The target is the acetyl-CoA carboxylase alpha subunit, or possibly one domain of it.

Target sequence: MAQFEPGHLHIQRAALQPNDFSYDINLHYEVLHDASRGKYVHFNVEGHINDKPFKDEFDLDKNEWYNFASSADHIARRNGLPTTSVLSLSMHSHYDACFEDIRDRIGAQSGDAVSAEHLDPHG

Starting minibinder sequence: SDDEEALIYEMGKPVIPLVRRAKGEKRIIRARVLLEIAANKFVSKGYNEEKIQKAIDEFIEKYIKKD

Computed backbone of the complex, before any changes:
């Protein structure tokens, strides 16, 4: 089960049997800018896998995230799944919202720098 | 099943290069996080959640822990 709010995706699964796999994962993300590498997505992840706690931070640059997100859309589309976020099914809105939020943050912050950089051959 | 397993295999291929900078348990956690993000998109569109989670577990064992 997943719960979404802007900047935060909470993913959890309870173990149904004694040797079943369980997790509770909190993903916090933000889009940042670095002069040397440009836009990137910074992830803070914390929670438990089974009963073992974890806490980690890592980055995906803009192109790494875009390739990952477009791969997920392509794979869904190739297997006959809708790629649009306009579906009103409750579970769909949570996960698509995370992809949409990150994409919008890259575009919104890139609207300042990316519109200049992406339009730099022209503007 | 084969459908869910094939989906996760296809999604896992682009995940491998994104997490190979990490070592050990960090690499496993990062791969799980990325696969869970993508997999929840698939479950929300009709794939079976239990089969997807089993496929993620198997992908991690086979391709992430192996390196």
């Amino acid at each position: 089960m997943a719960q979404f709010e802007p900047g935060h995706l909470h993913i959890q699964r309870a173990a149904l049997q004694p040797n079943d796999f369980s997790y509770d994962i909190n993903l916090h993300y933000e889009v940042l800018h670095d002069a040397s590498r440009g836009k990137y997505v910074h992830f803070n992840v914390e929670g438990h896998i089974n009963d073992k706690p974890f806490k980690d931070e890592f980055d995906l640059d803009k192109n790494e995230w875009y390739n990952f997100a477009s791969s997920a859309d392509h794979i869904a589309r190739r297997n006959g799944l809708p790629t649009t976020s306009v579906l009103s099914l409750s579970m769909h809105s949570h996960y698509d919202a995370c992809f949409e939020d990150i994409r919008d943050r890259i575009g919104a912050q890139s609207g300042d720098a990316v519109s200049a950089e992406h339009l730099d051959p022209h503007g | 099943s084969d459908d869910e397993e094939a989906l996760i295999y296809e999604m896992g291929k682009p995940v491998i290069p994104l997490v190979r900078r990490a070592k050990g348990e960090k690499r496993i956690i990062r791969a799980r996080v990325l696969l869970e993000i993508a997999a929840n998109k698939f479950v929300s569109k009709g794939y079976n959640e239990e089969k997807i989670q089993k496929a993620i577990d198997e992908f991690i064992e086979k391709y992430i822990k192996k390196d």

All structures and binding effects here are computed by a model rather than measured.

## Design 1

Is predicted binding better after Glu36Gly and Ile37Ala, both in the binder's second helix?

Result: No, it is far worse. Glu36 rests against the target's Tyr23, and Ile37 against its Leu27 and Phe99. The small replacements only graze the target, probably leaving this hydrophobic patch underfilled. The starting design remains the parent sequence.

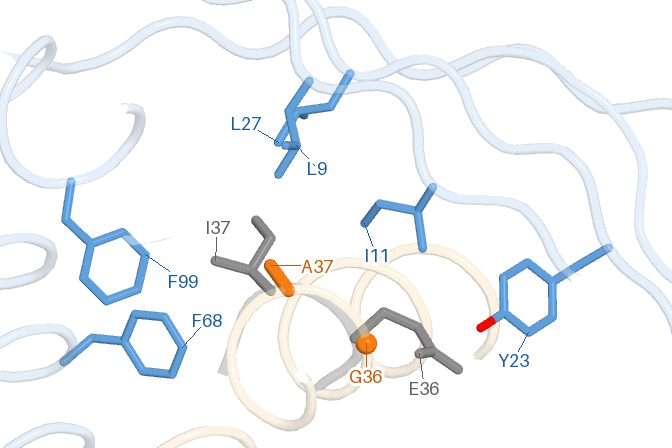
Ile37Ala and Glu36Gly near the target's Tyr23, Leu27 and Phe99, with old side chains gray, new ones orange and target residues blue. Only one of the repeated predictions is pictured each time, with dashes for its possible hydrogen bonds; the text goes by what most predictions agree on, which may be fewer bonds.

## Design 2

True or false: Arg21Glu, in a loop, and Leu34Phe, in helix 2, weaken predicted binding.

Result: False; it barely shifts. Glu21 gives up arginine's salt bridge to the target's Glu64 and hydrogen bond to its Asp59 backbone. Phe34 keeps leucine's contact with target Phe68 and adds Phe43, Phe58 and Leu60. Gain and loss may cancel, and neither mutation is kept.

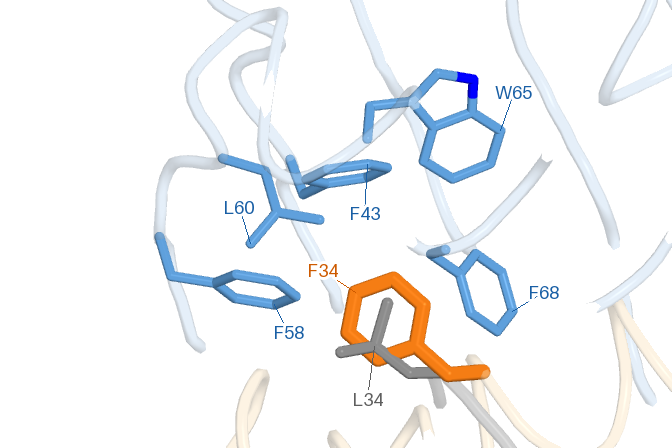
Leu34Phe among the target's Phe43, Phe58, Leu60 and Phe68.

## Design 3

Are Val33Lys and Asn40Val, in helix 2, an upgrade?

Result: No, a large predicted downgrade. In the parent sequence, Val33 nestles against the target's Ile25 and Val45, while Asn40 hydrogen-bonds to its Tyr95. The variant cannot be placed reliably, but burying a charge among hydrophobic residues is a plausible cause.

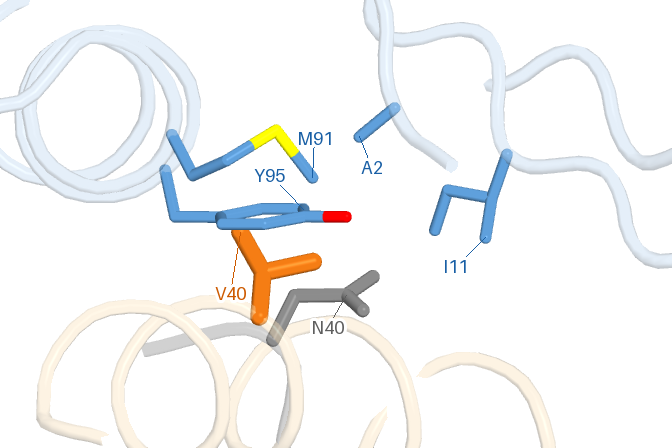
Asn40Val near the target's Met91 and Tyr95, with the variant laid onto the parent's pose.

## Design 4

Do Lys45Arg in helix 2 and Glu49Lys in helix 3 improve predicted binding?

Result: Yes, it is better. Arg45 still touches the target's Leu81 but loses lysine's hydrogen bond to the Pro82 backbone. Position 49 only brushes target Met1 either way. The binder's Asp57 gains a salt bridge to target Arg13, though the contacts do not clearly explain the improvement. This becomes the parent sequence.

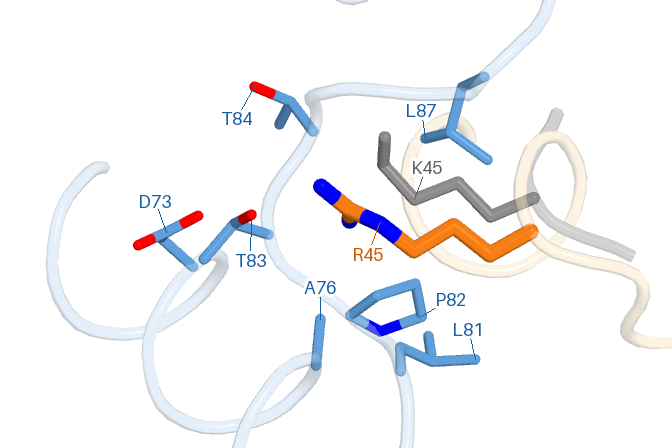
Lys45Arg near the target's Leu81 and Pro82.

## Design 5

True or false: Tyr47Leu, in a loop, and Lys49Phe, in helix 3, make a weaker binder.

Result: True, it is predicted to be weaker. Leu47 retains contact with the target's Leu81 but cannot make tyrosine's hydrogen bond to the Asn79 backbone. Phe49 reaches target Arg13 and Tyr23, and the binder shifts. The added contacts apparently fail to compensate.

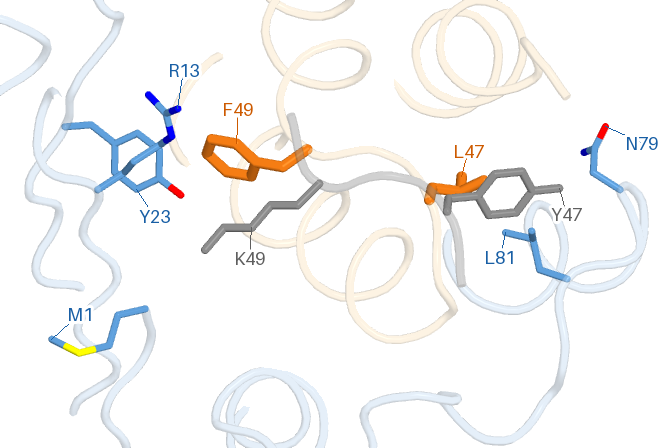
Tyr47Leu and Lys49Phe with the target's Arg13, Tyr23, Asn79 and Leu81.

## Design 6

Are Val33Glu in helix 2 and Glu50Gln in helix 3 an upgrade?

Result: No, a steep predicted downgrade, with no dependable bound structure. Glu50 has no stable target contact to lose, whereas Val33 sits against the target's Leu27 and Val45. Together with design 3, this suggests that either charge is unwelcome at position 33.

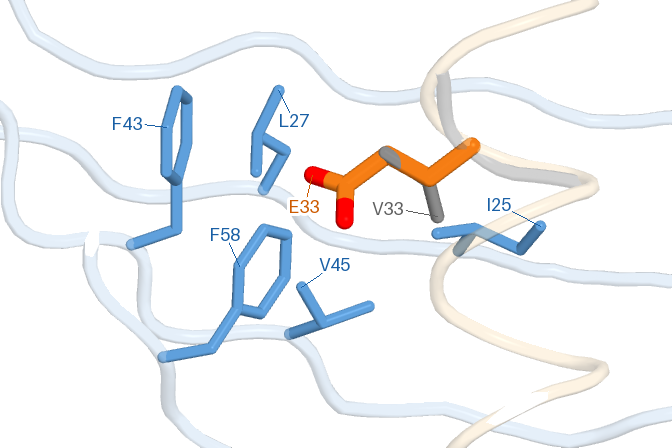
Val33Glu near the target's Ile25, Leu27 and Val45, with the variant laid onto the parent's pose.

## Design 7

Is modelled binding better after Leu18Lys in helix 1 and Arg30His in helix 2?

Result: No, it is much worse, and the binder's placement is uncertain. Leu18 normally covers the target's Leu60, Glu64 and Phe68. Arg30 pairs with target Asp56, hydrogen-bonds to the Glu57 backbone and leans on Phe58. Lysine is a poor substitute for leucine, and histidine is short and mostly neutral, so either could be responsible.

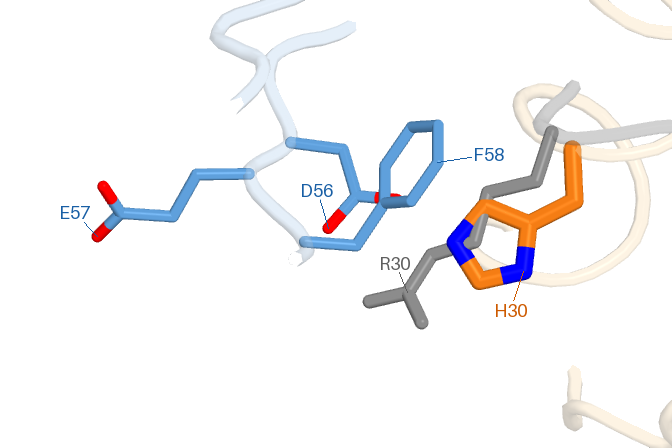
Arg30His beside the target's Asp56, Glu57 and Phe58, with the variant laid onto the parent's pose.

## Design 8

True or false: Ile37Val and Lys41Arg, in helix 2, weaken predicted binding.

Result: True, it weakens. Shorter Val37 keeps the target's Phe99 but loses Leu27 and Phe68. Arg41 forms salt bridges with target Asp73 and Asp96, where lysine pairs with Asp96, but leaves Ala72. Poorer hydrophobic filling may outweigh the extra charge pairing.

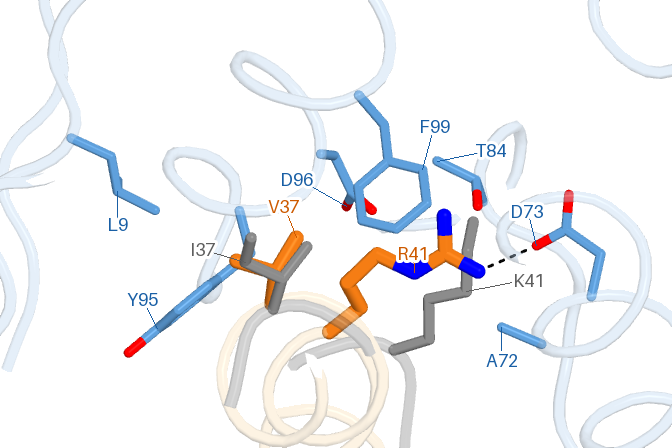
Lys41Arg and Ile37Val near the target's Asp73, Asp96 and Phe99.

## Design 9

Are Leu7His in helix 1 and Ala38Gly in helix 2 an upgrade?

Result: No, the model predicts a major downgrade. His7 meets the target's Ile75 and Asn79 just as leucine does. Gly38 lacks the methyl group that touches target Phe68, and the binder's Leu18 also loses that ring. Glycine may leave a gap or loosen the helix here.

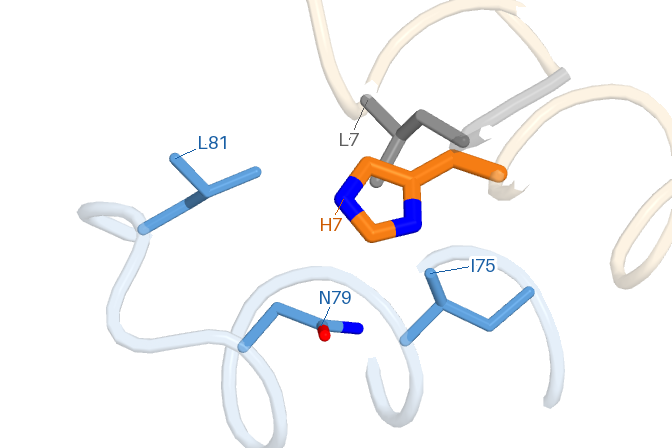
Leu7His beside the target's Ile75 and Asn79.

## Design 10

Is predicted binding better with Leu34Glu and Asn40Tyr in helix 2?

Result: No, it is far worse, and no convincing complex emerges. Leu34 ordinarily contacts the target's Phe68, and Asn40 its Tyr95. Glutamate would bring charge into an aromatic pocket, while tyrosine might crowd position 40.

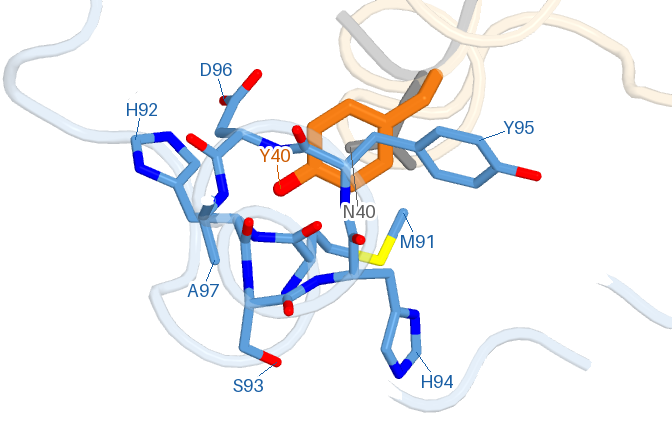
Asn40Tyr near the target's His92 and Tyr95, with the variant laid onto the parent's pose.

## Design 11

True or false: Leu34His, in helix 2, and Tyr47Arg, in the following loop, make a weaker binder.

Result: True, much weaker in the prediction, with no reliable placement. Polar histidine replaces the leucine facing the target's Phe68, and arginine replaces the tyrosine engaging its Asn79 and Leu81. Since phenylalanine is tolerated at 34, polarity seems a likelier problem there than ring shape.

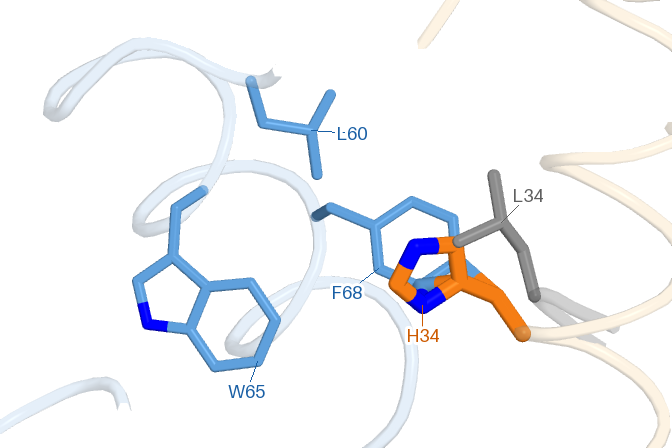
Leu34His near the target's Leu60, Trp65 and Phe68.

## Design 12

Are Val15Tyr in helix 1 and Leu34Trp in helix 2 an upgrade?

Result: No, a large computed downgrade. Both original residues touch the target's Phe68. Tyr15 still does, but Trp34 instead meets target Leu27, Phe43 and Phe58. The binder moves, and its Met11 loses target Phe68, Ser71 and Ala72. Together, the larger rings probably overfill the space.

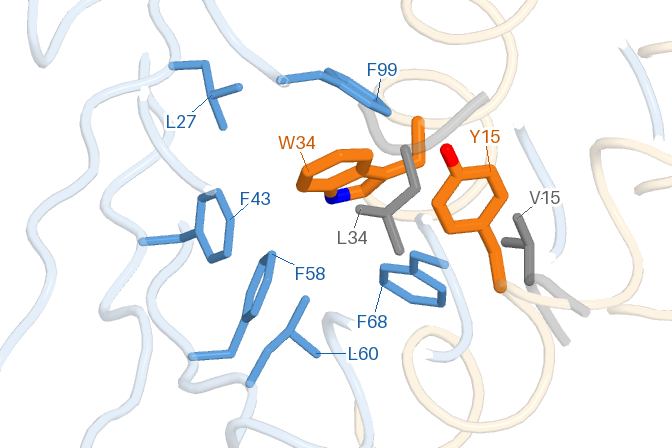
Leu34Trp and Val15Tyr near the target's Leu27, Phe43, Phe58 and Phe68.

## Design 13

Do Glu10Arg in helix 1 and Lys41Ala in helix 2 improve predicted binding?

Result: No, it falls sharply. Position 10 stays against the target's Ile75. Ala41, however, loses lysine's salt bridge to target Asp96 and its contacts with Ala72, Asp73 and Phe99. That loss is the likelier cause, although the charge reversal may contribute.

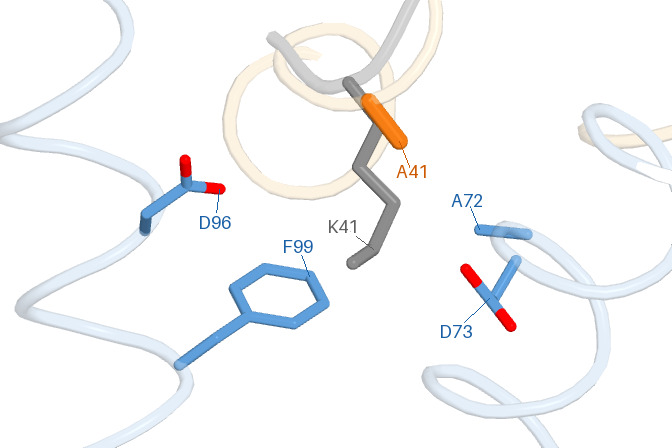
Lys41Ala near the target's Ala72, Asp73, Asp96 and Phe99.

## Design 14

True or false: Phe42Leu in helix 2 and Gln53Ala in helix 3 weaken modelled binding.

Result: True, by a wide margin. Phe42 spans the target's Ile75 and Ala76, while leucine reaches only Ala76. Ala53 touches target Arg13 but forfeits glutamine's hydrogen bond to Tyr23. Both losses could matter.

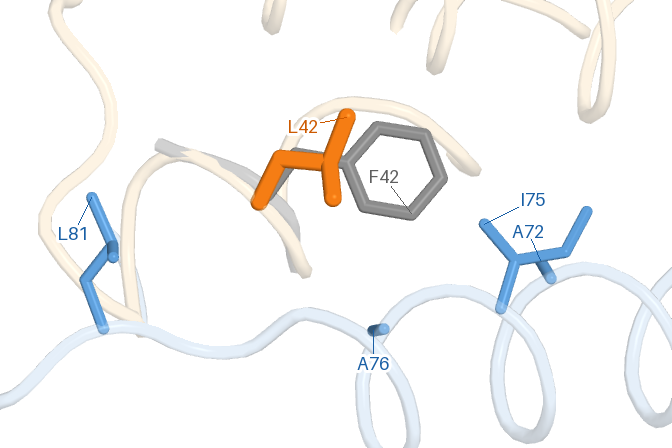
Phe42Leu beside the target's Ile75 and Ala76.

## Design 15

Are Leu18Glu in helix 1 and Glu36Lys in helix 2 an upgrade?

Result: No, a severe predicted downgrade. The binder shifts, and Glu18 trades leucine's contacts with the target's Glu64 and Phe68 for Phe58 and Asp59. Lys36 stays beside target Tyr23 but loses the hydrogen bond to it and the contact with Ile11. As in design 7, charge at position 18 appears unsuitable.

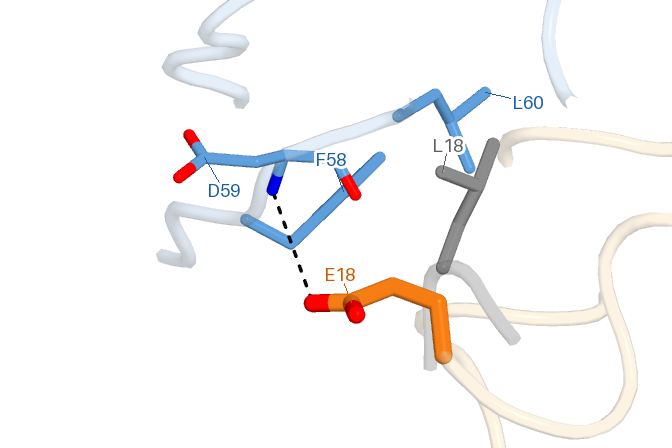
Leu18Glu near the target's Phe58, Asp59 and Leu60, with the old binder laid onto the new pose.

## Design 16

Is predicted binding better after Ile29Lys in helix 2 and Glu50Arg in helix 3?

Result: No, it is worse. Lys29 keeps isoleucine's hydrophobic neighbors, the target's Ile49 and Phe54, but brings them a charge. Position 50, previously without steady contact, now puts arginine near the target's Arg13, where repulsion is likely. The binder shifts, and its Glu25 loses a salt bridge to target Lys52.

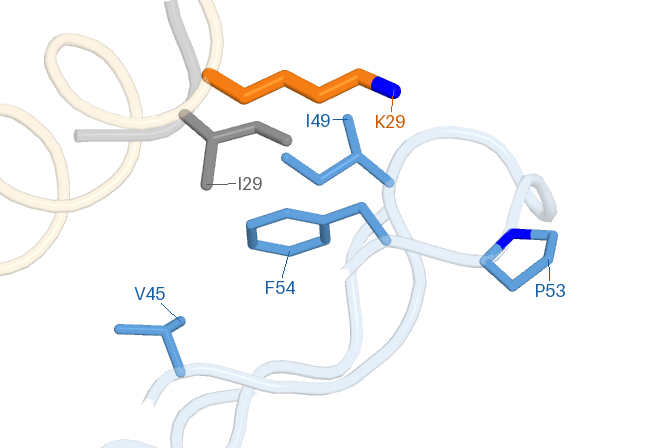
Ile29Lys beside the target's Ile49 and Phe54.

## Design 17

True or false: Leu7Lys in helix 1 and Asp57Arg in helix 3 make a weaker binder.

Result: True, it is expected to be far weaker. Lys7 keeps the target's Ile75 and Asn79, even adding a hydrogen bond to Asn79. Arg57 loses aspartate's salt bridge to target Arg13 and most of its contact with Phe21. Reversing that charge plausibly contributes.

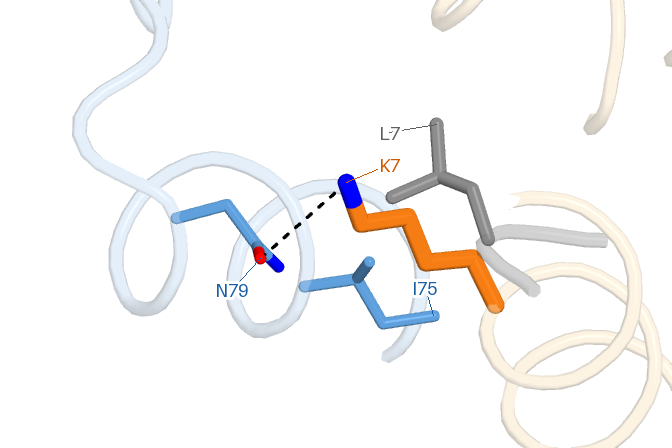
Leu7Lys beside the target's Ile75 and Asn79.

## Design 18

Are Leu7Ala in helix 1 and Ile37Met in helix 2 an upgrade?

Result: Yes, a predicted upgrade. Ala7 leaves the target's Asn79 and only skims Ile75. Met37 keeps target Leu27 and exchanges Phe68 and Phe99 for Phe43 and Trp65. Given the results with alanine and valine at 37, longer, flexible methionine may fill this pocket better, though its effect is not isolated. This becomes the parent sequence.

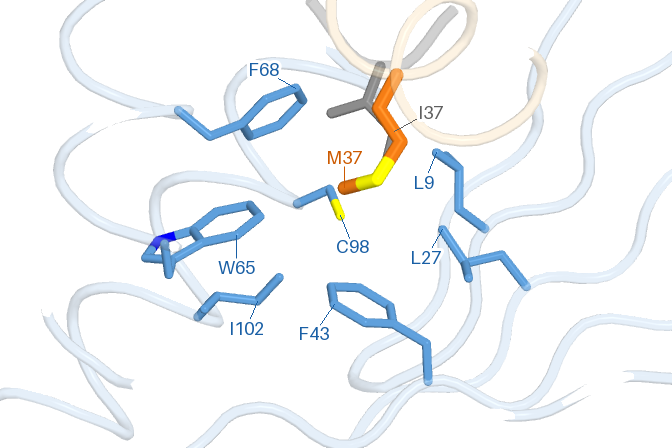
Ile37Met among the target's Leu27, Phe43, Trp65 and Phe68.

## Design 19

Is predicted binding better after Glu36Ile and Asn40Gly in helix 2?

Result: Better, yes. Ile36 gives up the hydrogen bond to the target's Tyr23 but keeps contact with that ring and Ile11, which may suit a nonpolar side chain. Gly40 largely withdraws from target Tyr95, perhaps easing crowding, and the binder's Ala38 regains target Phe68, a contact lost in design 18. Both mutations are kept.

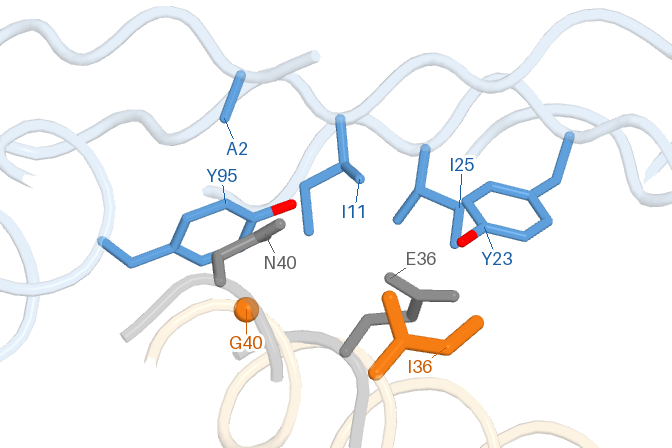
Glu36Ile and Asn40Gly near the target's Ile11, Tyr23 and Tyr95.

## What the predictions favor

Design 19 is the best overall, with a confidently modelled interface and far better predicted binding than the start. It carries Leu7Ala, Glu36Ile, Ile37Met, Asn40Gly, Lys45Arg and Glu49Lys.

Final sequence: SDDEEAAIYEMGKPVIPLVRRAKGEKRIIRARVLLIMAAGKFVSRGYNKEKIQKAIDEFIEKYIKKD

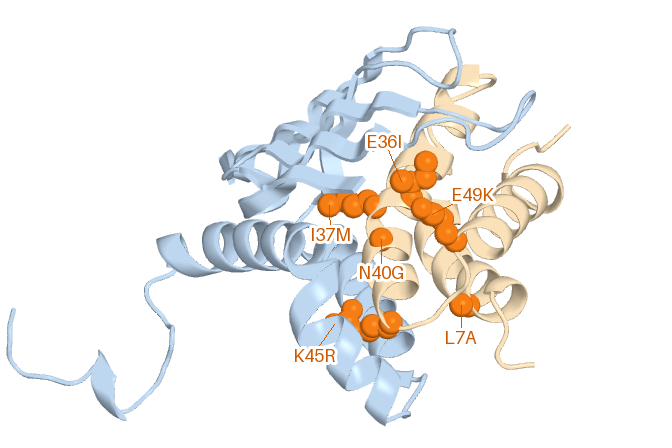
The final complex, with the target pale blue, the binder pale orange and side chains that differ from the start shown as orange spheres.

Because the mutations come in pairs, preferences at single positions are inferences. The predictions favor a hydrophobic face along binder helix 2: Ile29 and Val33 against the target's Phe54, Leu34 and Ala38 against Phe68, Ile36 against Ile11 and Tyr23, and Phe42 against Ile75 and Ala76. Binder position 37 seems to want a long nonpolar side chain reaching target Leu27, Trp65 and Phe99. From helix 1, Met11, Val15 and Leu18 help cover target Phe68.

Around this core, the modelled interface pairs complementary charges: binder Arg30 with target Asp56, Lys41 and Arg45 with Asp96, Glu10 with Arg78, and Glu25 with Lys52. Small residues suffice at binder positions 7 and 40.

The predictions argue against charge at binder positions 18, 29, 33 and 34, against shrinking 37, 38, 41 or 42, against enlarging 15 and 34 together, and against arginine at 50 or 57, near the target's Arg13.